An antibody Fv against a DUF2158 domain-containing protein

A loop tryptophan is the landmark of this site on a DUF2158 domain-containing protein from Gammaproteobacteria, with a histidine and a proline-bearing loop nearby. The structures here are computed, and every verdict on binding is a prediction drawn from them, not a measurement.

Target sequence: MHIESIYIGLPVYHKDSASCMTMTVRQVLPTGHVVCAWIEHDGREIEKAFWPNELEPGALKFGGSIIG

Starting design: VH: QVQLVESGGGVVRPGRSLRLSCAASGFIDSGNWMNWVRQAPGKGLEWVAYIYLLGNLEYYRDSVKGRFTISRDDSKNTLYLQMNSLRTEDTAVYYCARNENIEDDDDDPIYAMDVWGLGTTVTVSS VL: DIVMTQSPLSLSVTPGEPASISCRSSQSLLLSDGDNLLDWYLQKPGHSPQLLIYLASNRLSGVPDRFSGSGSGTEYTLKISRVEAEDVGVYYCMQSLSMPYTFGQGTKLEIK

This is the structural model for those sequences.
């Protein structure tokens, strides 16, 4: 994604993820890193940083756009 | 090429207010960070605040939170720092600085504080 | 707050000799993607700060290759292989991992 399209609360997924697990943008760092968070099966919240070009926009269901 | 020019510094007594301006001469993009960094006389650099222009998300160091406010006027391509309830420890040169994409590839941008203004001096004294 | 500690605070170097400046952080600056969120700045006398090194080891375009950055986690080093007169000023490290963003105290580089 372009960084101009990324804001706190945006649902995203990692473009190389087979599951397209939806993450939520928590922070955009002044370096351009995007801190994303998700909930694991066991209820733990996990955070990881990504570059914008590793991310795709998701929807609130299953981490993708509904447009198909 | 972006250039930044600060203004609005001066000499004031404690408890007074000042508004600093940071005028940009180039394109300002909503995906950028604008910072205020200060330097007390004979001291090192101290980050004060930044704004992430997408969504106007503001962050302040604790010592200025509630007293300082960042705002912008897009029609004038200008960032402001409203400084209220000034204290002697706020005495410093105030720099405006912008995080720029420092890579040649817009697909893989990396941002860093590459563009700095010349600074404007604020003196708070009795 | 992450405390950034520089060493030495002052350095006097003969032209053409190497210089080395250390920066230590009170917490790891290693981001979960493997990047170290530490930058190096030079403030020449009477000037605004200028960026030299970003993400610990990357030289900004236009910065001479005699400058190099290294380190990871809590310890970082800026090296100048052959100091020149134009290198005079105060060097700062800065972390951008956690708010408030913080600078080291500065290292003043002078020519003997």
């Amino acid at each position: 994604m372009h960084i101009e399209s990324i804001y706190i609360g945006l649902p995203v997924y990692h473009k190389d993820s087979a599951s397209c697990m939806t993450m939520t943008v928590r922070q955009v760092l002044p370096t351009g890193h995007v801190v994303c968070a998700w909930i694991e099966h066991d209820g733990r919240e996990i955070e990881k940083a990504f570059w914008p070009n590793e991310l795709e926009p998701g929807a609130l269901k299953f981490g993708g756009s509904i447009i198909g | 090429q972006v250039q930044l020019v600060e203004s609005g510094g001066g000499v004031v007594r404690p408890g007074r207010s000042l508004r600093l301006s940071c005028a940009a001469s180039g394109f300002i993009d909503s995906g950028n960070w604008m910072n205020w960094v200060r330097q007390a006389p004979g001291k090192g650099l101290e980050w004060v605040a930044y704004i992430y222009l997408l969504g106007n998300l503001e962050y302040y160091r604790d010592s200025v939170k509630g007293r300082f406010t960042i705002s912008r006027d897009d029609s004038k391509n200008t960032l402001y720092l409203q400084m209220n309830s000034l204290r002697t420890e706020d005495t410093a040169v105030y720099y405006c600085a912008r995080n720029e994409n420092i890579e040649d590839d817009d697909d893989d941008p990396i941002y860093a504080m590459d563009v700095w203004g010349l600074g404007t001096t604020v003196t708070v004294s009795s | 707050d992450i405390v950034m500690t520089q060493s030495p605070l002052s350095l006097s170097v003969t032209p053409g000799e190497p210089a080395s400046i250390s920066c230590r952080s009170s917490q790891s600056l290693l981001l979960s993607d493997g990047d170290n969120l530490l930058d190096w700045y030079l403030q020449k006398p009477g000037h605004s700060p200028q960026l030299l090194i970003y993400l610990a080891s990357n030289r900004l375009s236009g910065v001479p290759d005699r400058f190099s950055g290294s380190g990871s986690g809590t310890e970082y080093t800026l090296k100048i292989s052959r100091v020149e007169a134009e290198d005079v000023g105060v060097y700062y490290c800065m972390q951008s991992l956690s708010m408030p963003y913080t600078f080291g105290q500065g290292t003043k580089l002078e020519i003997k």

HC and LC mark the binder's heavy and light chain residues, and unprefixed residues are the target's. Numbering is sequential along each chain.

Variant 1. We begin with leucine in place of HC Tyr52, which rests on Val28, and isoleucine in place of LC Ser32, which touches Lys48 and hydrogen-bonds to the Ala49 backbone. The variant ranks far lower than the start, which remains the current lead. No reliable pose emerges. Isoleucine lacks serine's hydroxyl, but either change could be responsible.

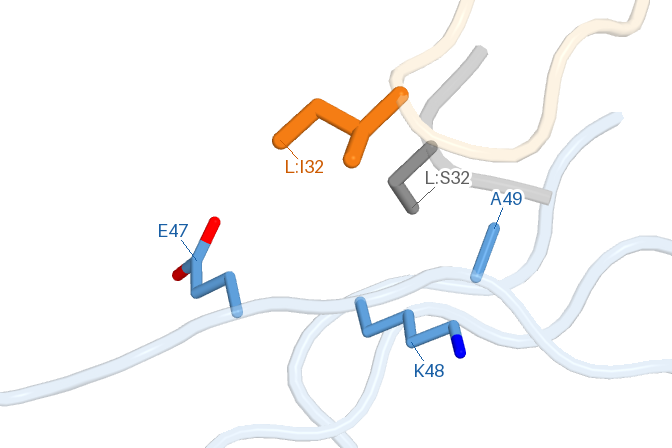
Isoleucine in place of LC Ser32 near Glu47, Lys48 and Ala49, with the old side chain gray, the new one orange and the target's residues blue. Throughout, dashed lines are the polar contacts of just the one model drawn; the text follows the consensus of the predictions, so the two can differ.

Variant 2. Tyrosine goes in place of HC Asn99, which hydrogen-bonds to the Pro30 backbone, and asparagine in place of HC Asp108, which bonds to Asn53. This is predicted to bind better and becomes the current lead. HC Tyr99 lies against Pro30 and HC Asn108 keeps its bond, while HC Trp33 leaves Ile3 and HC Tyr50 leaves Pro30. Aromatic rings suit proline, though removing a charge may also contribute.

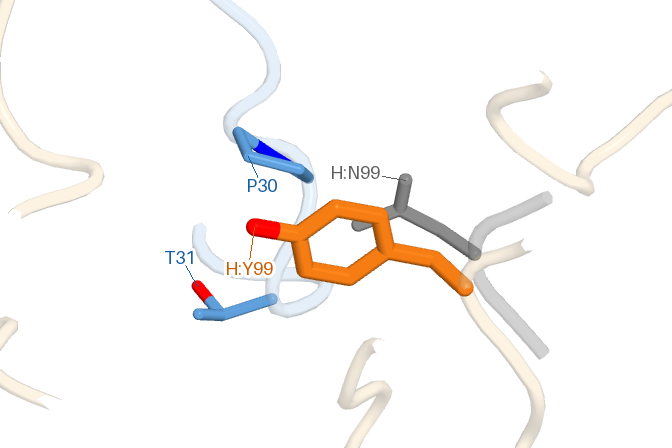
Tyrosine in place of HC Asn99, with Pro30 and Thr31.

Variant 3. Leucine in place of HC Tyr52, on Val28, returns with aspartate in place of LC Ser32, at Lys48 and Ala49, and phenylalanine in place of LC Leu55, on His33 and Trp51. The combination ranks lower. LC Asp32 keeps serine's contacts and adds a backbone hydrogen bond with Lys48, and LC Phe55 gains Thr31. However, HC Leu52 loses Val28 and LC Asp33 loses Ala49, which may outweigh those gains.

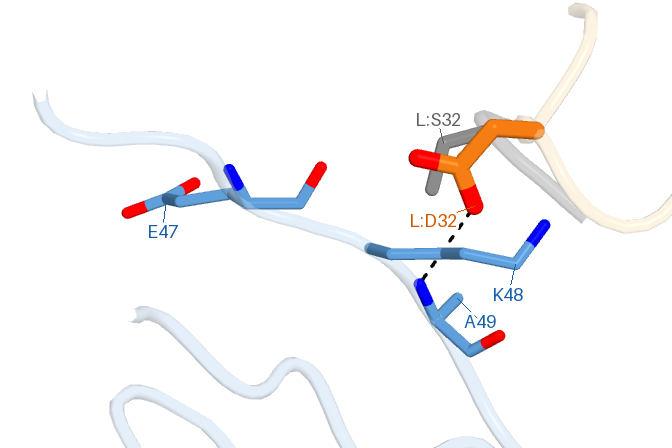
Aspartate in place of LC Ser32, beside Glu47, Lys48 and Ala49.

Variant 4. Here we have methionine in place of HC Tyr99, on Pro30, aspartate in place of HC Asn108, bonded to Asn53, and glutamate in place of LC Asp35, bonded to His33. Binding is predicted to be much weaker, and the model cannot place the Fv convincingly. Losing the ring or lengthening the histidine's partner could each spoil the fit.

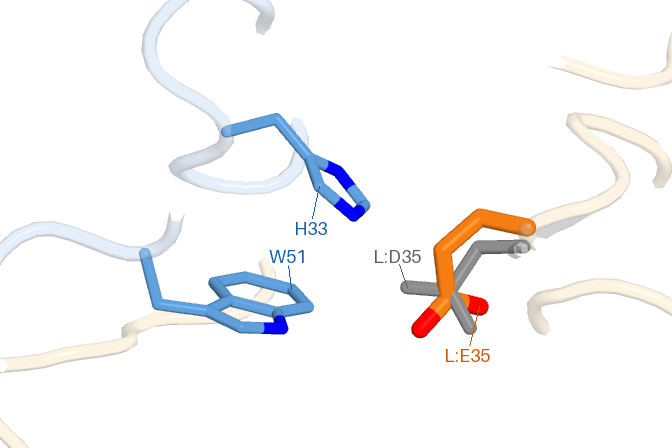
Glutamate in place of LC Asp35, overlaid on the earlier pose with His33 and Trp51.

Variant 5. Phenylalanine goes in place of HC Ser30, which has no stable contact, threonine in place of LC Ser32, at Lys48 and Ala49, and tyrosine in place of LC Leu55, on His33 and Trp51. By the model, this is far less likely to bind. All three add bulk, but without a dependable pose, crowding is only a guess.

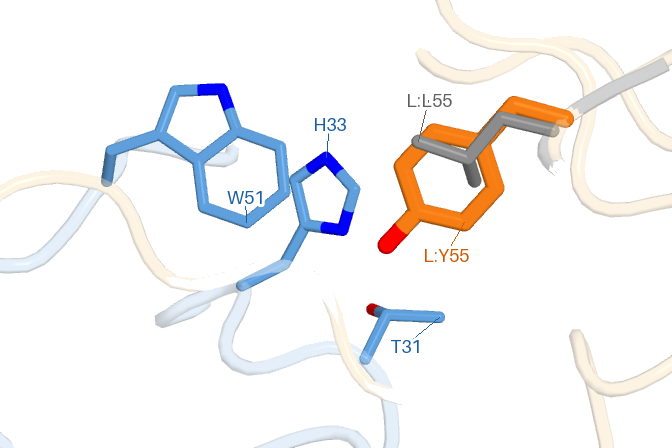
Tyrosine in place of LC Leu55, overlaid on the earlier pose with Thr31, His33 and Trp51.

Variant 6. Next come glutamine in place of HC Pro109, which grazes Trp51, threonine in place of LC Asp33, which bonds to His33 and touches Ala49, and glycine in place of LC Ser96, which brushes Pro30 and Thr31. The set ranks higher and becomes the current lead. LC Thr33 keeps the hydrogen bond and nestles against His33, Ala49, Phe50 and Trp51, while HC Asn108 gains contacts with Trp51 and Asn53. This broader packing may outweigh contacts lost at Ile3 and Leu29, though no single change can take the credit.

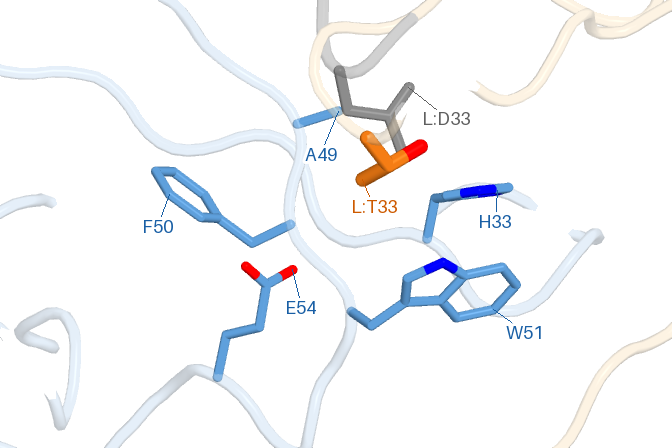
Threonine in place of LC Asp33, among His33, Ala49, Phe50 and Trp51.

Variant 7. Tryptophan goes in place of HC Asn108, which touches Trp51 and hydrogen-bonds to Asn53, and arginine in place of HC Gln109, which skims Ile3, Glu4 and nearby residues. Predicted binding is about the same, so the current lead stays. HC Trp108 keeps the packing without the hydrogen bonds, and HC Arg109 forms a salt bridge with Glu4. Gain and loss may cancel.

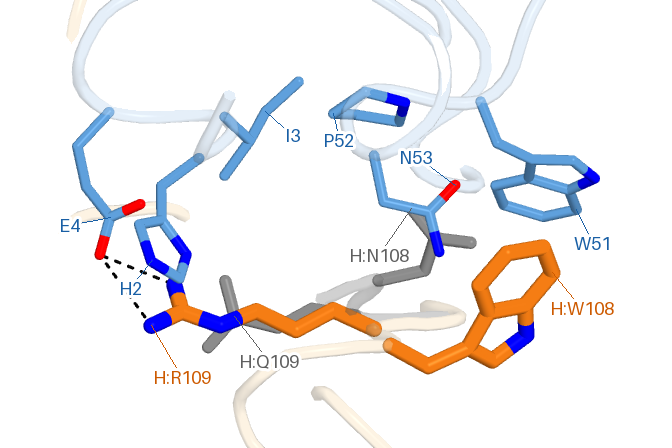
Tryptophan in place of HC Asn108 and arginine in place of HC Gln109, with Glu4, Trp51 and Asn53.

Variant 8. This one has serine in place of HC Asn108, at Trp51 and Asn53, tyrosine in place of LC Asp35, now bonded to both His33 and Trp51, and valine in place of LC Tyr101, on Pro30. It ranks far lower, with no trustworthy pose. Two shortened side chains may fall short of their partners, and tyrosine may not fit where aspartate does.

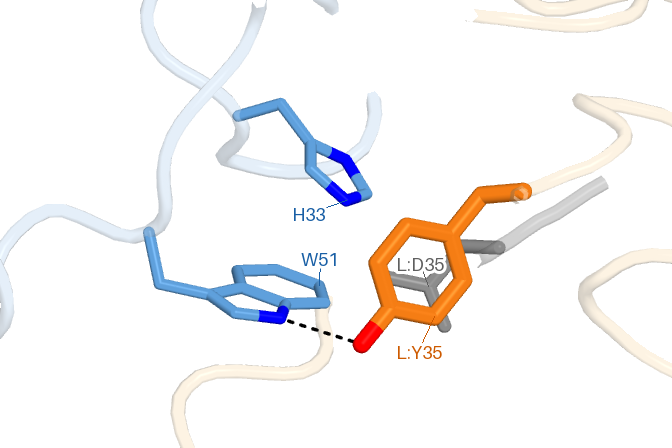
Tyrosine in place of LC Asp35, with His33 and Trp51.

Variant 9. Isoleucine goes in place of HC Tyr99, on Pro30, asparagine in place of the lightly engaged HC Gln109, and serine in place of LC Asp35, the partner of His33 and Trp51. Together they are predicted to be very harmful. The pose is uncertain, so I can only suspect the missing ring and carboxylate.

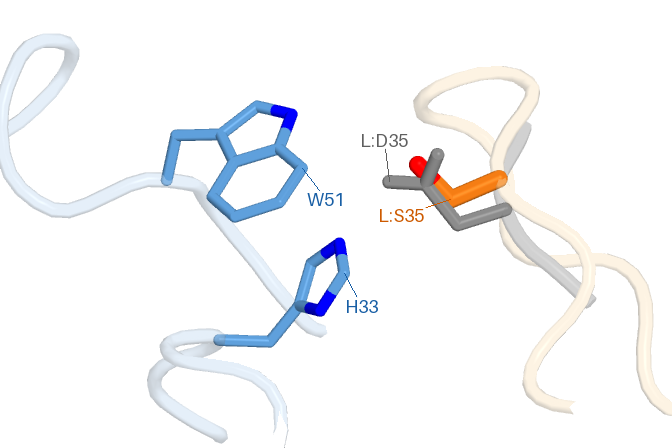
Serine in place of LC Asp35, beside His33 and Trp51.

Variant 10. Now we have valine in place of HC Ile110, which leans on Trp51, and alanine in place of HC Asp114, which has no lasting target contact. The pair is predicted to be harmless but no real gain, and is not carried forward. HC Val110 still reaches Trp51 and HC Ala114 stays clear, so a smaller hydrophobic group apparently suffices on the indole.

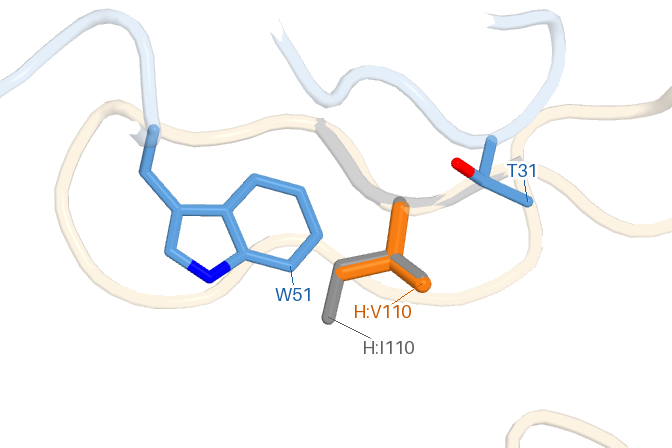
Valine in place of HC Ile110, with Thr31 and Trp51.

Variant 11. Phenylalanine goes in place of HC Tyr111, which touches Thr31 and pairs with it backbone to backbone, and leucine in place of LC Asp35, bonded to His33 and Trp51. The variant is predicted to bind far worse and finds no settled pose. Phenylalanine could keep a backbone bond, whereas leucine cannot replace the carboxylate's bonds, making leucine the likelier cause.

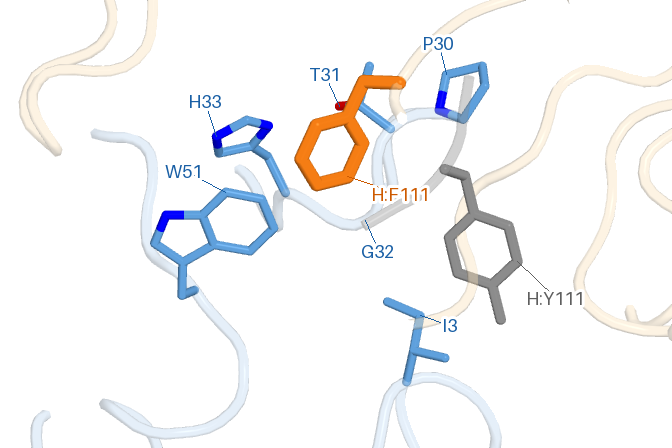
Phenylalanine in place of HC Tyr111, overlaid on the earlier pose with Ile3, Thr31 and Gly32.

Variant 12. The changes are isoleucine in place of LC Thr33 and valine in place of LC Asp35, both of which hydrogen-bond to His33. Predicted binding is weaker. LC Ile33 preserves threonine's packing and LC Val35 touches Trp51, but their hydrogen bonds are gone. Leaving His33 without either polar partner probably costs more than the added packing at Leu29 and Thr31 repays.

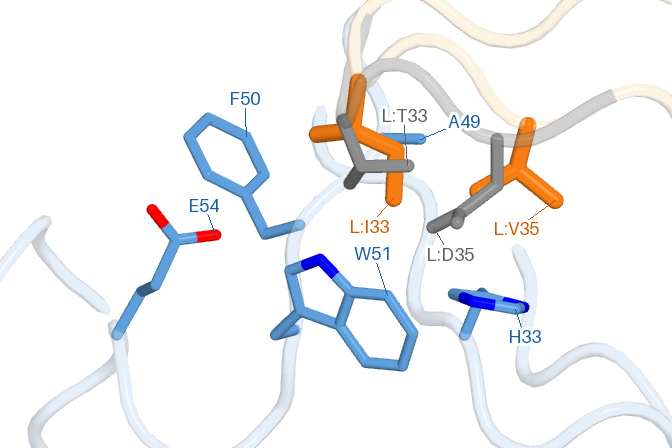
Isoleucine in place of LC Thr33 and valine in place of LC Asp35, around His33, Ala49 and Trp51.

Variant 13. Asparagine goes in place of LC Ser32, bonded to the Ala49 backbone, and arginine in place of LC Thr33, which contacts His33 and Ala49 through Trp51. This ranks far lower. LC Asn32 bonds to the Glu47 backbone instead, and LC Arg33 gains a salt bridge with Glu54 but keeps only Ala49 of the old contacts. The larger residues may unsettle their surroundings, since LC Asp35 loses its bond to Trp51 and HC Asn108 loosens on Asn53.

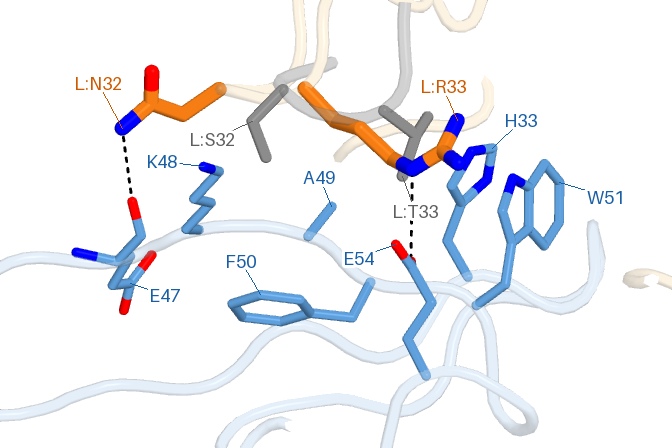
Asparagine in place of LC Ser32 and arginine in place of LC Thr33, with His33, Glu47, Ala49 and Glu54.

Variant 14. Asparagine goes in place of LC Thr33, at His33 and Ala49 through Trp51, and aspartate in place of LC Gly96, which makes no regular contact. The pair is predicted to bind more tightly and becomes the current lead. Local contacts do not explain this: LC Asn33 touches only Ala49, and LC Asp96 just grazes Pro30 and Thr31. The benefit may lie in the third HC loop, where HC Gln109 bonds to the Ile3 backbone and the HC Asp107 backbone bonds to Asn53, although HC Asn108 loses contacts.

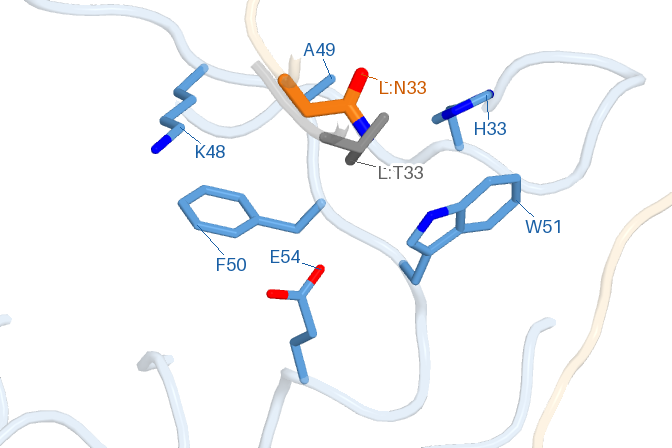
Asparagine in place of LC Thr33, near His33, Ala49 and Trp51.

Variant 15. We have methionine in place of LC Leu31, which sits against Leu29, His33 and Ala49, and tryptophan in place of LC Asp96, at the edge of Pro30 and Thr31. The model finds this much less likely to bind and offers no credible pose. The indole may be too large, or methionine may fill leucine's niche poorly.

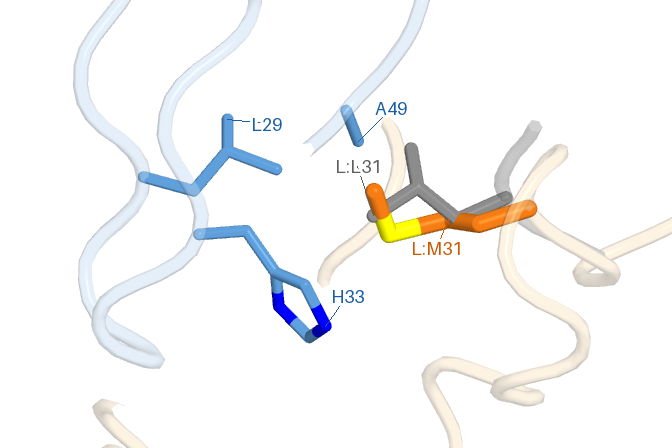
Methionine in place of LC Leu31, overlaid on the earlier pose with Leu29, His33 and Ala49.

Variant 16. Tyrosine goes in place of HC Trp33, which covers Val28 through Pro30, phenylalanine in place of HC Tyr52, now only brushing Ile3 and Val28, and glutamate in place of LC Leu37, on Thr31. The result ranks far lower. HC Tyr33 bonds to the Val28 backbone and LC Glu37 to Thr31 and His33, but the pose shifts, HC Phe52 disengages and HC Gln109 loses a bond to Glu4. The new bonds may not pay for a smaller ring and a charge on a packed surface.

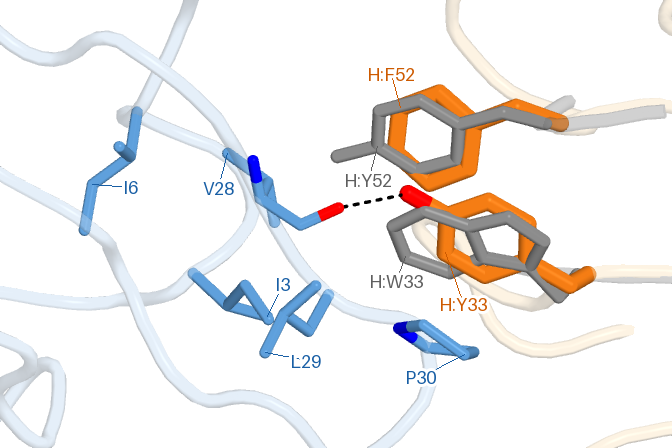
Tyrosine in place of HC Trp33 and phenylalanine in place of HC Tyr52, with Ile3, Val28, Leu29 and Pro30.

The best design is variant 14, which ranks far higher than the start, with moderate confidence in its predicted interface. It carries HC Tyr99, HC Asn108, HC Gln109, LC Asn33 and LC Asp96.

Final design: VH: QVQLVESGGGVVRPGRSLRLSCAASGFIDSGNWMNWVRQAPGKGLEWVAYIYLLGNLEYYRDSVKGRFTISRDDSKNTLYLQMNSLRTEDTAVYYCARYENIEDDDDNQIYAMDVWGLGTTVTVSS VL: DIVMTQSPLSLSVTPGEPASISCRSSQSLLLSNGDNLLDWYLQKPGHSPQLLIYLASNRLSGVPDRFSGSGSGTEYTLKISRVEAEDVGVYYCMQDLSMPYTFGQGTKLEIK

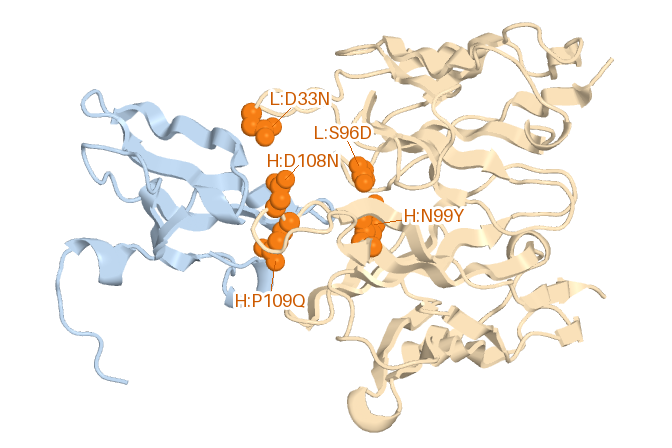
The final complex, with the target pale blue, the binder pale orange and side chains that differ from the start as orange spheres.

For this target, the predictions favor aromatic rings around Pro30, supplied by HC Trp33, HC Tyr99 and LC Tyr101. They favor aliphatic packing elsewhere: isoleucine or valine at HC 110 and leucine at LC 55 on Trp51, LC Leu31 across Leu29, His33 and Ala49, and LC Leu37 on Thr31. The preferred hydrogen bonds join LC Asp35 to His33, the small LC Ser32 to the Ala49 backbone, HC Gln109 to Ile3 and Glu4, and the HC Tyr111 backbone to Thr31. At LC 33, the higher-ranking designs use compact, neutral polar side chains.

The predictions argue against replacing LC Ser32 or LC Asp35, since every variant that does so ranks lower, though always alongside other changes. They also discourage bulky residues at LC 33 and LC 96, and trading an established fit for an extra salt bridge or hydrogen bond.